# Mutating an antibody Fv against the phage regulator AlpA

The target is the phage transcriptional regulator AlpA from Burkholderiales, possibly a single domain of it: MADKILVTAVEGAHMLSMGRSTFWRAVGAGMLPQPVRIGGLTRWRVADLMRAVDPVSLPARPSTADAQRE

The starting Fv, numbered sequentially along each chain: VH: QVQLVQSGAEVKKPGASVKVSCKASGYDFDFGPTNWVRQAPGQGLEWMGWINVLRDKINYAQKVQGRVTMTADTSTSTAYMDLRSLRSDDTAVYYCARFQRLSPGSFIYGMAVWGQGTTVTVSS VL: DIVMTQTPLSLSVTPGQPASISCKSSQSLLDSYGYTALYWYLQKPGQPPQLLIYEGSKRASGVPDRFSGSGSGTDFTLKISRVEAEDVGIYYCMQAVQLPITFGQGTKVEIK

Predicted structure:
């Protein structure tokens, strides 16, 4: 799971805590990315899913450093 | 089309609390974080925090940490910002703004949809 | 926190003439996804902010082509090729590379 670059619809839905039908509906509505096709397989890049749901990238915790400076 | 409609103006005394609502219309309330941004009279924009309903994550600006609570009710598509222990320098217009996808070809996000603003006045 | 510094803070322009606003950030605005998370907003009097430019240089939907953004890294510029009366207001740059999201101080643009 932590090292996967590509996921199925079932795996992607599970990552996002949603049902498979909700996942596909979100894809169809443009709220989640369209899949890529690899050898007839339908897959999502984990990075694309994360960008769709966490739109501001988080650096390696500079806010943790800020919290320690009190 | 996505719209954000905020609750009406509030006049409060120091030490009180205010709760501002932000009702979204449209299919995608759960996607894209809802941000709160305020603007004191004659001043610039200050981000207060956001709530990411889909990821169940909330982040607050350090200046208001401990005094603010952001919540959401998905059944009514409404986000809330509750600011406590009000001070006169909390007098501002409070905006909600939706962080949403800006391009169909990529997942580049920005605050493109803003509520009309809610004026909160804190005075003795 | 990433500090966003705008210059000038005020600009008085003859109608039809160009205007240019600078925004400098204290850190690179290239995010971990490979995008430049630099935005420009216009706040017209009495209105909420309106998105003009995203990703440093891309115009938001419905924004006239007289608005252009340029720059990279820490130095960004918004240009208005011919200022019109409807362009009056306060312009803000914003970064969304990392939390907290921060804005420049604003540049007030008025017509002479």
């Amino acid at each position: 799971m932590a090292d996967k670059i590509l996921v199925t619809a079932v795996e992607g839905a599970h990552m996002l805590s949603m049902g498979r039908s909700t996942f596909w509906r979100a894809v169809g509505a443009g709220m989640l990315p369209q899949p890529v096709r690899i050898g007839g397989l339908t897959r999502w890049r984990v990075a694309d899913l994360m960008r769709a749901v966490d739109p501001v990238s988080l650096p390696a915790r500079p806010s943790t450093a800020d919290a320690q400076r009190e | 089309q996505v719209q954000l409609v905020q609750s009406g103006a509030e006049v409060k005394k120091p030490g009180a609390s205010v709760k501002v609502s932000c009702k979204a219309s449209g299919y995608d309330f759960d996607f894209g974080p809802t941000n709160w941004v305020r603007q004191a009279p004659g001043q610039g924009l200050e981000w207060m925090g956001w709530i990411n309903v889909l990821r169940d994550k909330i982040n607050y600006a350090q200046k208001v940490q401990g005094r603010v609570t952001m919540t959401a009710d998905t059944s009514t598509s409404t986000a809330y910002m509750d600011l406590r222990s009000l001070r006169s320098d909390d007098t501002a217009v409070y905006y909600c703004a939706r962080f949403q996808r800006l391009s169909p070809g990529s997942f580049i996000y920005g605050m493109a949809v803003w509520g009309q603003g809610t004026t909160v006045t804190v005075s003795s | 926190d990433i500090v966003m510094t705008q210059t000038p803070l005020s600009l008085s322009v003859t109608p039809g003439q160009p205007a240019s606003i600078s925004c400098k950030s204290s850190q690179s605005l290239l995010d971990s996804y490979g995008y430049t998370a630099l935005y420009w907003y216009l706040q017209k009097p009495g209105q909420p902010p309106q998105l003009l430019i995203y990703e440093g240089s891309k115009r938001a939907s419905g924004v006239p082509d007289r608005f252009s953004g340029s720059g990279s890294g820490t130095d960004f510029t918004l240009k208005i090729s011919r200022v019109e009366a409807e362009d009056v207001g306060i312009y803000y740059c914003m970064q969304a590379v990392q939390l907290p999201i921060t804005f420049g101080q604003g540049t007030k643009v008025e017509i002479k």

All structures and binding effects here are computational inferences rather than observations.

Step 1. Under VL Y35S, the predicted affinity of the starting design barely moves. In CDR-L1, tyrosine rests against target R51, whereas serine hydrogen-bonds to it. The exchange appears roughly even, and the starting design remains the current lead.

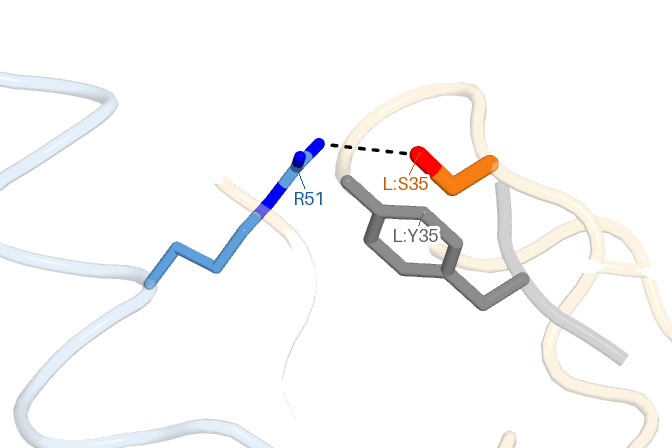
VL Y35S beside target R51, with the old side chain gray, the new one orange and target residues blue. Throughout, dashed lines are the polar contacts of just the one model drawn; the description keeps to bonds found in a majority of the models.

Step 2. The VH F99Y variant is predicted to bind about as well as the current lead. In CDR-H3, phenylalanine lies against target P55 and V56. With tyrosine the pose shifts and the ring only grazes target M31. New contacts elsewhere, including VH Y27 against M31, may offset the losses. The mutation is not kept.

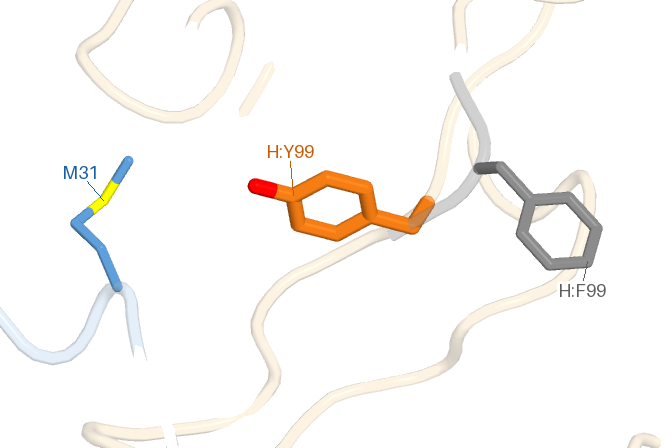
VH F99Y near target M31, with the old binder laid onto the new pose.

Step 3. The variant combining VH Y27D and VL Y33W shows reduced predicted binding and is dropped. VH Y27 only brushes target A29, while VL Y33 leans on target R51 and hydrogen-bonds to the D54 backbone. Losing that hydroxyl is a plausible cost, but the variant has no reliable pose and neither mutation is tested alone.

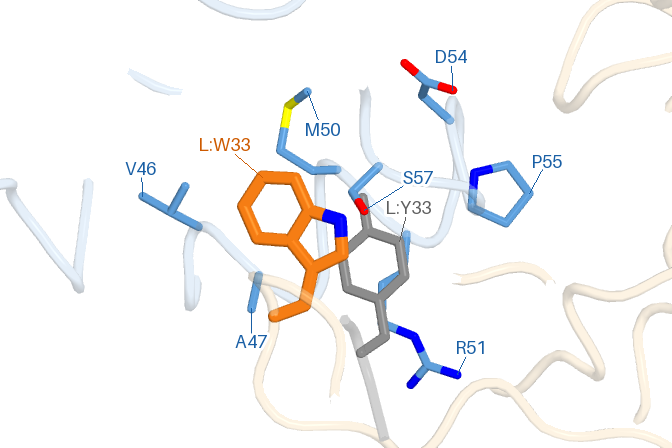
VL Y33W among target A47, M50, R51, D54 and P55.

Step 4. Under VH F99I, computed affinity stays about level. Isoleucine makes no lasting target contact, while neighboring CDR-H3 residues rearrange around target A29 and G30. The phenylalanine's hold on target P55 and V56 therefore seems dispensable. The current lead is unchanged.

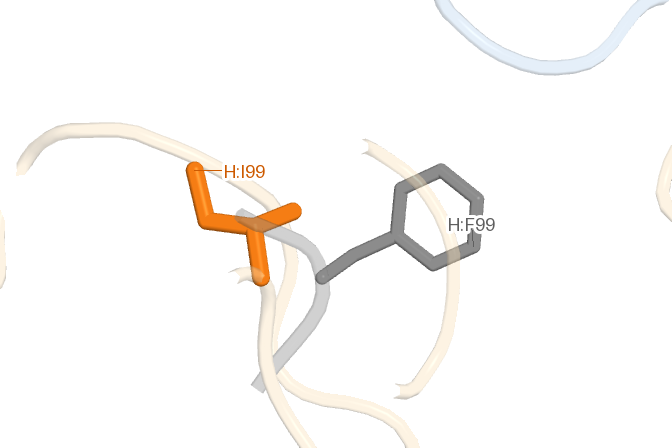
VH F99I, with the old binder laid onto the new pose and no target residue close enough to draw.

Step 5. The VH N52D variant is predicted to bind worse and is discarded. This CDR-H2 asparagine hydrogen-bonds to the backbone of target V53. Aspartate has a similar shape, but cannot donate a hydrogen bond and brings negative charge near target D54. Either could hurt, though no dependable pose emerges to check.

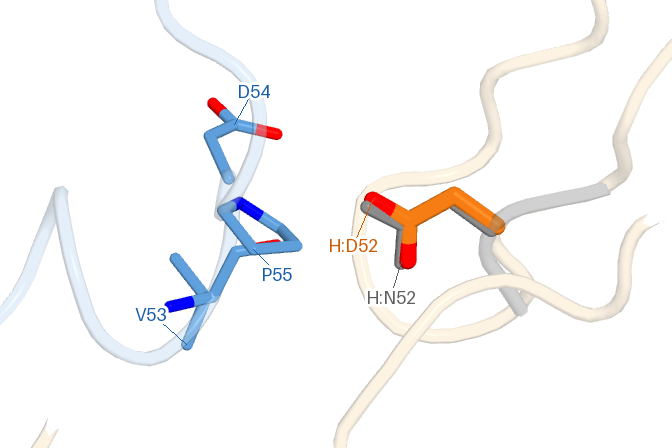
VH N52D near target V53, D54 and P55, with the variant laid onto the earlier design's pose.

Step 6. The VH L54Y variant shows weaker predicted binding and is set aside. This CDR-H2 leucine makes a hydrophobic contact with target V53. A longer, rigid ring may not fit there, but the variant's placement is too uncertain to confirm it.

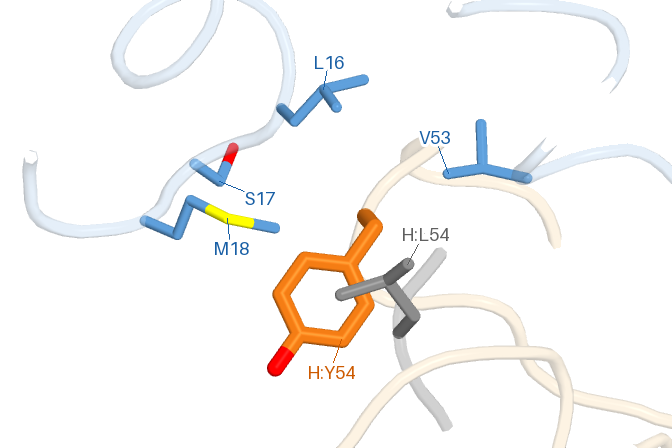
VH L54Y near target L16, S17, M18 and V53.

Step 7. Under VL Q98N, predicted affinity is essentially unchanged. Glutamine in CDR-L3 touches target P59, while the shorter asparagine only skims target V56, S57 and P59. The side-chain contact seems to contribute little, and the current lead stands.

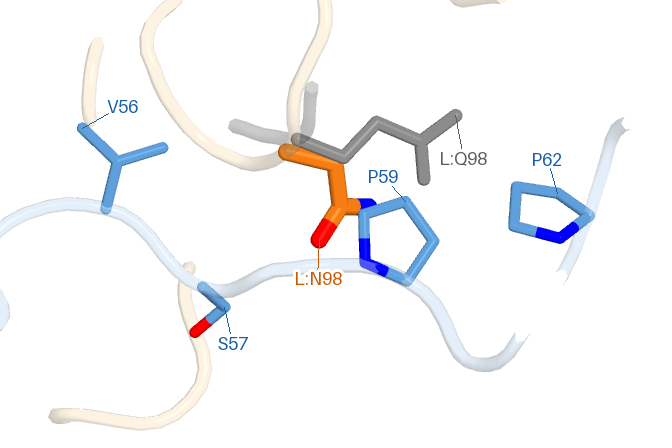
VL Q98N near target V56, S57 and P59.

Step 8. The VH F99R variant is predicted to bind far better and becomes the current lead. The pose shifts, and arginine gives up the ring's contacts with target P55 and V56 to hydrogen-bond with the target M31 backbone. VH Y27 also settles against M31, and VH Y109 against target R51. Since phenylalanine, tyrosine and isoleucine perform alike, the likely advantage is a long, flexible donor that can reach a backbone carbonyl.

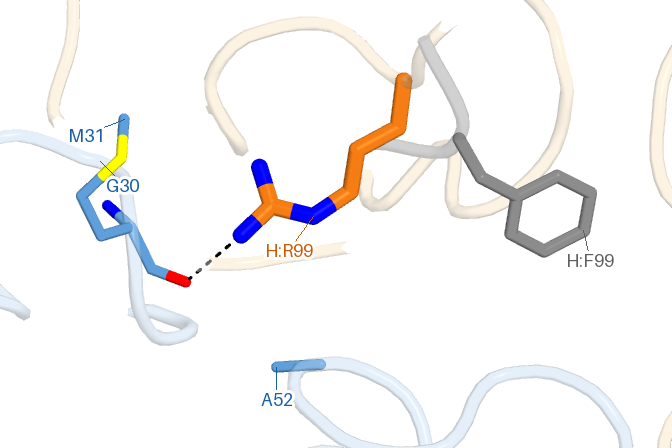
VH F99R near target G30, M31 and A52, with the old binder laid onto the new pose.

Step 9. The VL G34Y variant shows about the same predicted binding and is not kept. Neither residue holds a target contact from this CDR-L1 position, so the added ring apparently has nothing useful to reach.

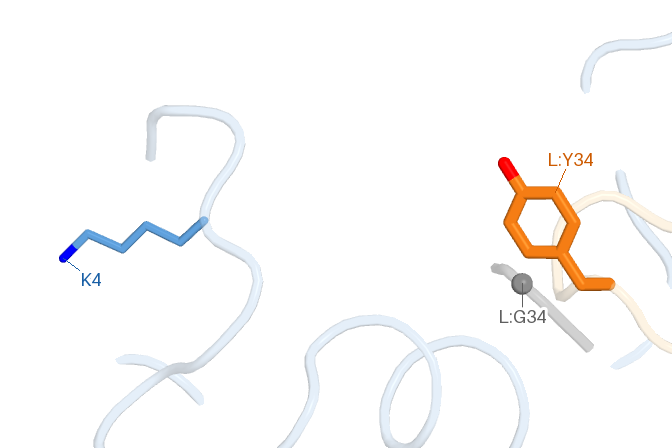
VL G34Y with target K4.

Step 10. Under VH N52W and VL Y33S together, predicted affinity falls sharply, and both are dropped. VH N52 bonds to the target V53 backbone, and VL Y33 now lies against target A47, M50, R51 and S57 while bonding to the D54 backbone. Tryptophan could crowd the first site and serine leave the second underfilled. No trustworthy pose results, and their effects cannot be separated.

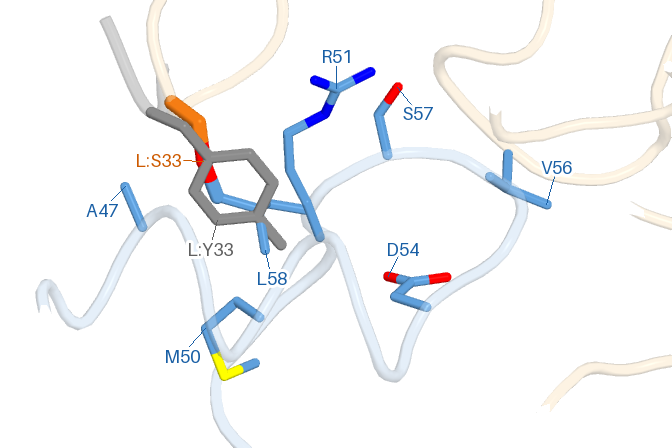
VL Y33S among target A47, M50, R51, D54 and S57.

Step 11. The VH R101N variant is predicted to bind better and becomes the current lead. In the previous lead, this CDR-H3 arginine only grazes target A29, G30 and M31. The compact asparagine hydrogen-bonds to the G30 backbone, suggesting that its length suits the gap. Across the interface, VL V97 and L99 gain backbone-to-backbone hydrogen bonds with target S57, which may share in the gain.

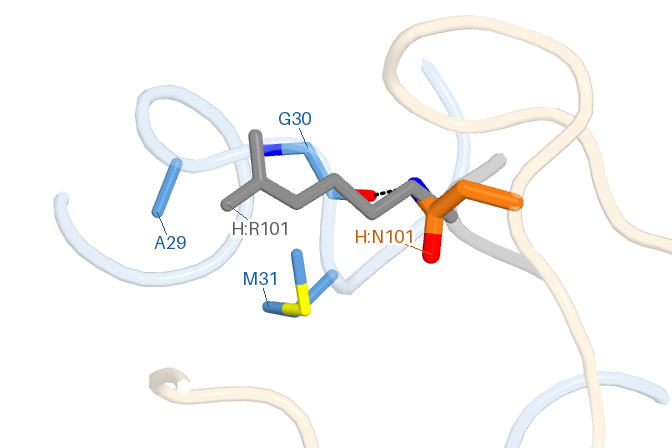
VH R101N beside target A29, G30 and M31.

Step 12. The variant combining VH F31I and VH N59Y shows improved predicted binding, and both enter the current lead. In CDR-H1, isoleucine keeps the phenylalanine's contacts with target M31 and L32 but releases M18 and A26. In CDR-H2, asparagine scarcely reaches target L58, whereas tyrosine lies against L58 and P59. A ring suits that nonpolar surface, but neither mutation can be credited alone.

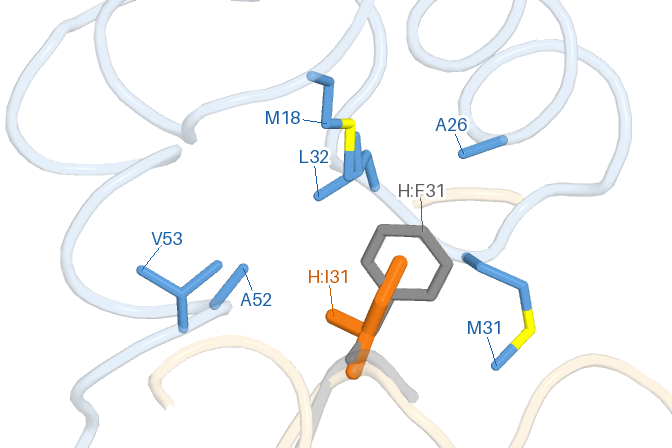
VH F31I among target M18, A26, M31 and L32.

Step 13. Under VL E55K, predicted affinity drops steeply, so glutamate stays. This CDR-L2 residue forms a salt bridge with target R51. Lysine loses it and presumably is repelled by the arginine. A new salt bridge from VH K57 to target D54 does not make up the difference.

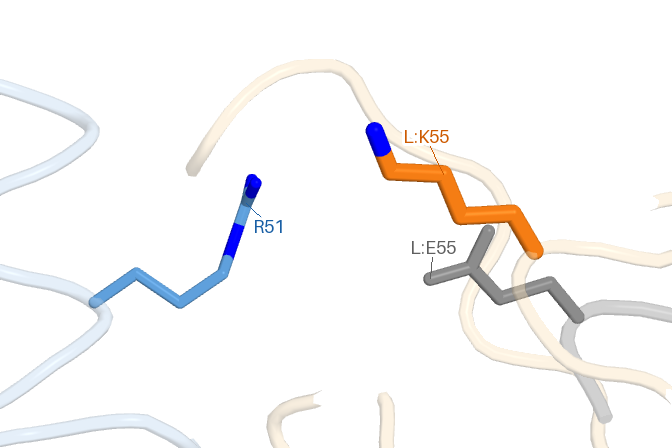
VL E55K with target R51.

Step 14. The VL Q98P variant is predicted to bind far worse and is rejected. Glutamine now rests against target S57, whereas proline touches target P59, and the flanking VL V97 and L99 lose their backbone bonds to S57. Asparagine was tolerated here in an earlier lead, so proline's constraint on the loop backbone is the likelier problem.

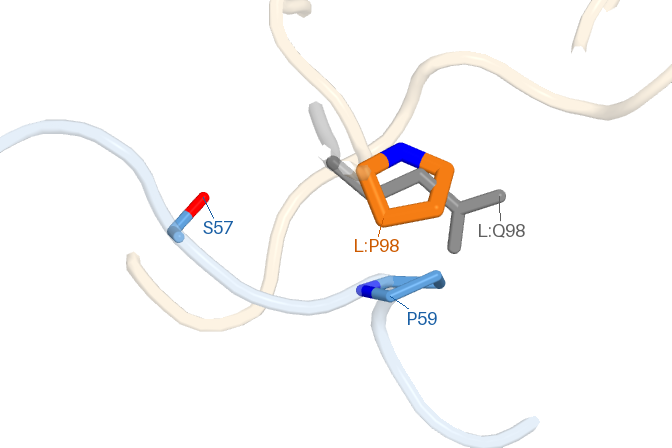
VL Q98P near target S57 and P59, with the old binder laid onto the new pose.

Step 15. The VL A96K variant shows greatly reduced predicted binding and is dropped. This CDR-L3 alanine sits lightly beside target P55 and V56. Lysine makes firmer contact with V56, but the backbone pairing with target S57 disappears again. The larger side chain probably pushes loop and target out of register.

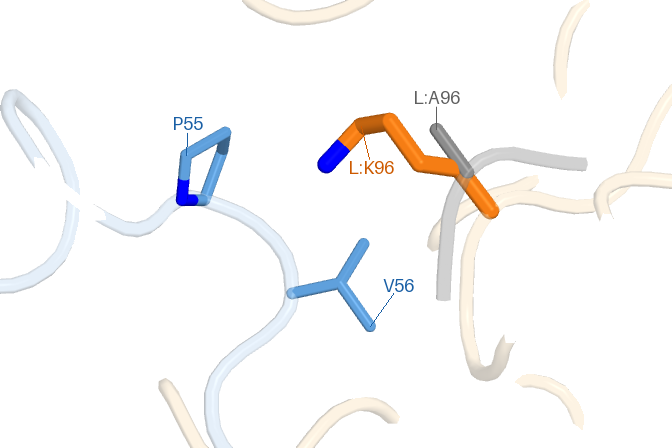
VL A96K beside target P55 and V56.

Step 16. Under VH W50F and VH Y59F together, computed affinity moves far downward, and neither is kept. At CDR-H2 position 50, tryptophan covers target V56, while phenylalanine meets P55 instead. At position 59, phenylalanine loses the tyrosine's hold on target L58 and P59. VH L54 also leaves target V53, suggesting a wider loosening of the loop that cannot be assigned to either mutation.

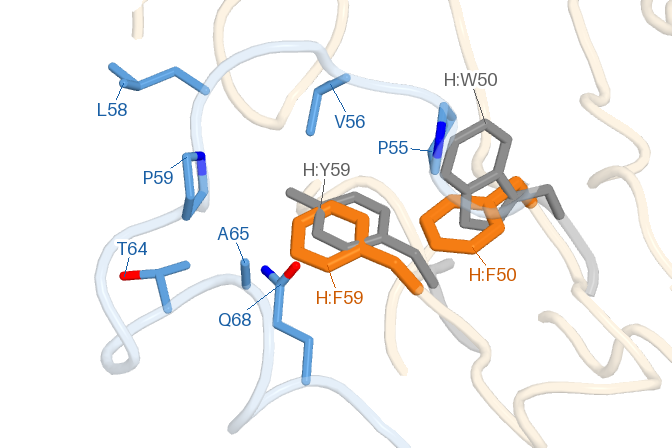
VH W50F and Y59F near target P55, V56, L58 and P59.

Step 17. The variant combining VH D28V and VL Y33K is predicted to bind far worse and is discarded. In CDR-H1, valine keeps the aspartate's contact with target M31 and adds A26. VL Y33 lies against target M50, R51 and P55 and bonds to the M50 and D54 backbones, whereas lysine holds no stable contact. That points toward the VL mutation, though this pair alone cannot establish it.

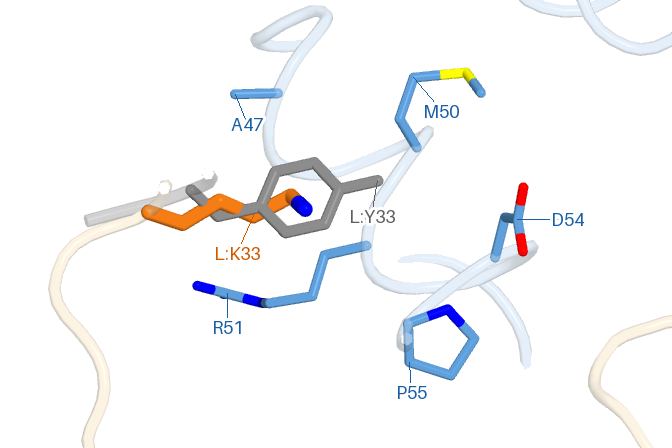
VL Y33K, from the double mutant, near target M50, R51, D54 and P55.

Step 18. The VL Y33K variant shows much weaker predicted binding on its own and is not kept. Here lysine retains contact with target M50 and R51 and the D54 backbone bond, but loses P55 and the M50 backbone bond. It probably fills the site less well than tyrosine, while placing positive charge beside R51. This mutation could thus account for the previous drop, leaving the effect of VH D28V unknown.

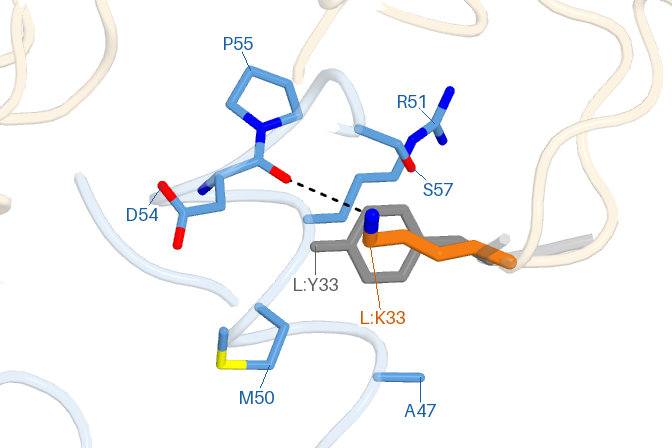
VL Y33K alone, near target M50, R51, D54 and P55.

The best design is the lead from step 12, carrying VH F31I, N59Y, F99R and R101N with VL unchanged. It is predicted to bind far better than the start, and its modelled interface is moderately confident.

Its sequence is: VH: QVQLVQSGAEVKKPGASVKVSCKASGYDFDIGPTNWVRQAPGQGLEWMGWINVLRDKIYYAQKVQGRVTMTADTSTSTAYMDLRSLRSDDTAVYYCARRQNLSPGSFIYGMAVWGQGTTVTVSS VL: DIVMTQTPLSLSVTPGQPASISCKSSQSLLDSYGYTALYWYLQKPGQPPQLLIYEGSKRASGVPDRFSGSGSGTDFTLKISRVEAEDVGIYYCMQAVQLPITFGQGTKVEIK

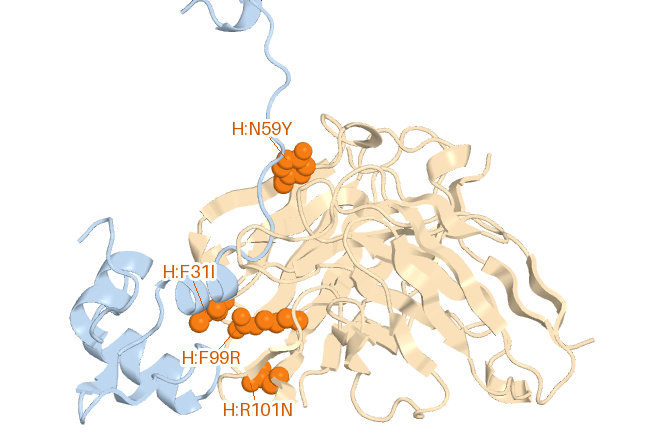
The final complex, with the target pale blue, the binder pale orange and side chains that differ from the start as orange spheres.

The predictions favor a binder that hydrogen-bonds to this target's exposed backbone. That calls for a long donor at VH 99, where arginine reaches target M31 and A52, and compact amides at VH 101 and 52 for target G30 and V53. CDR-L3 should keep the shape that pairs VL V97 and L99 with target S57. Around target R51, the models favor an acid at VL 55 and tyrosine at VL 33.

Nonpolar contacts complete the modelled interface: VH I31 and F107 on target M31 and L32, VH L54 on target M18 and V53, VH W50 on target V56, and VH Y59 on target L58 and P59. The predictions argue against lysine at VL 33, 55 or 96, proline at VL 98, aspartate at VH 52, tyrosine at VH 54, and replacing VH W50 and Y59 together with phenylalanine.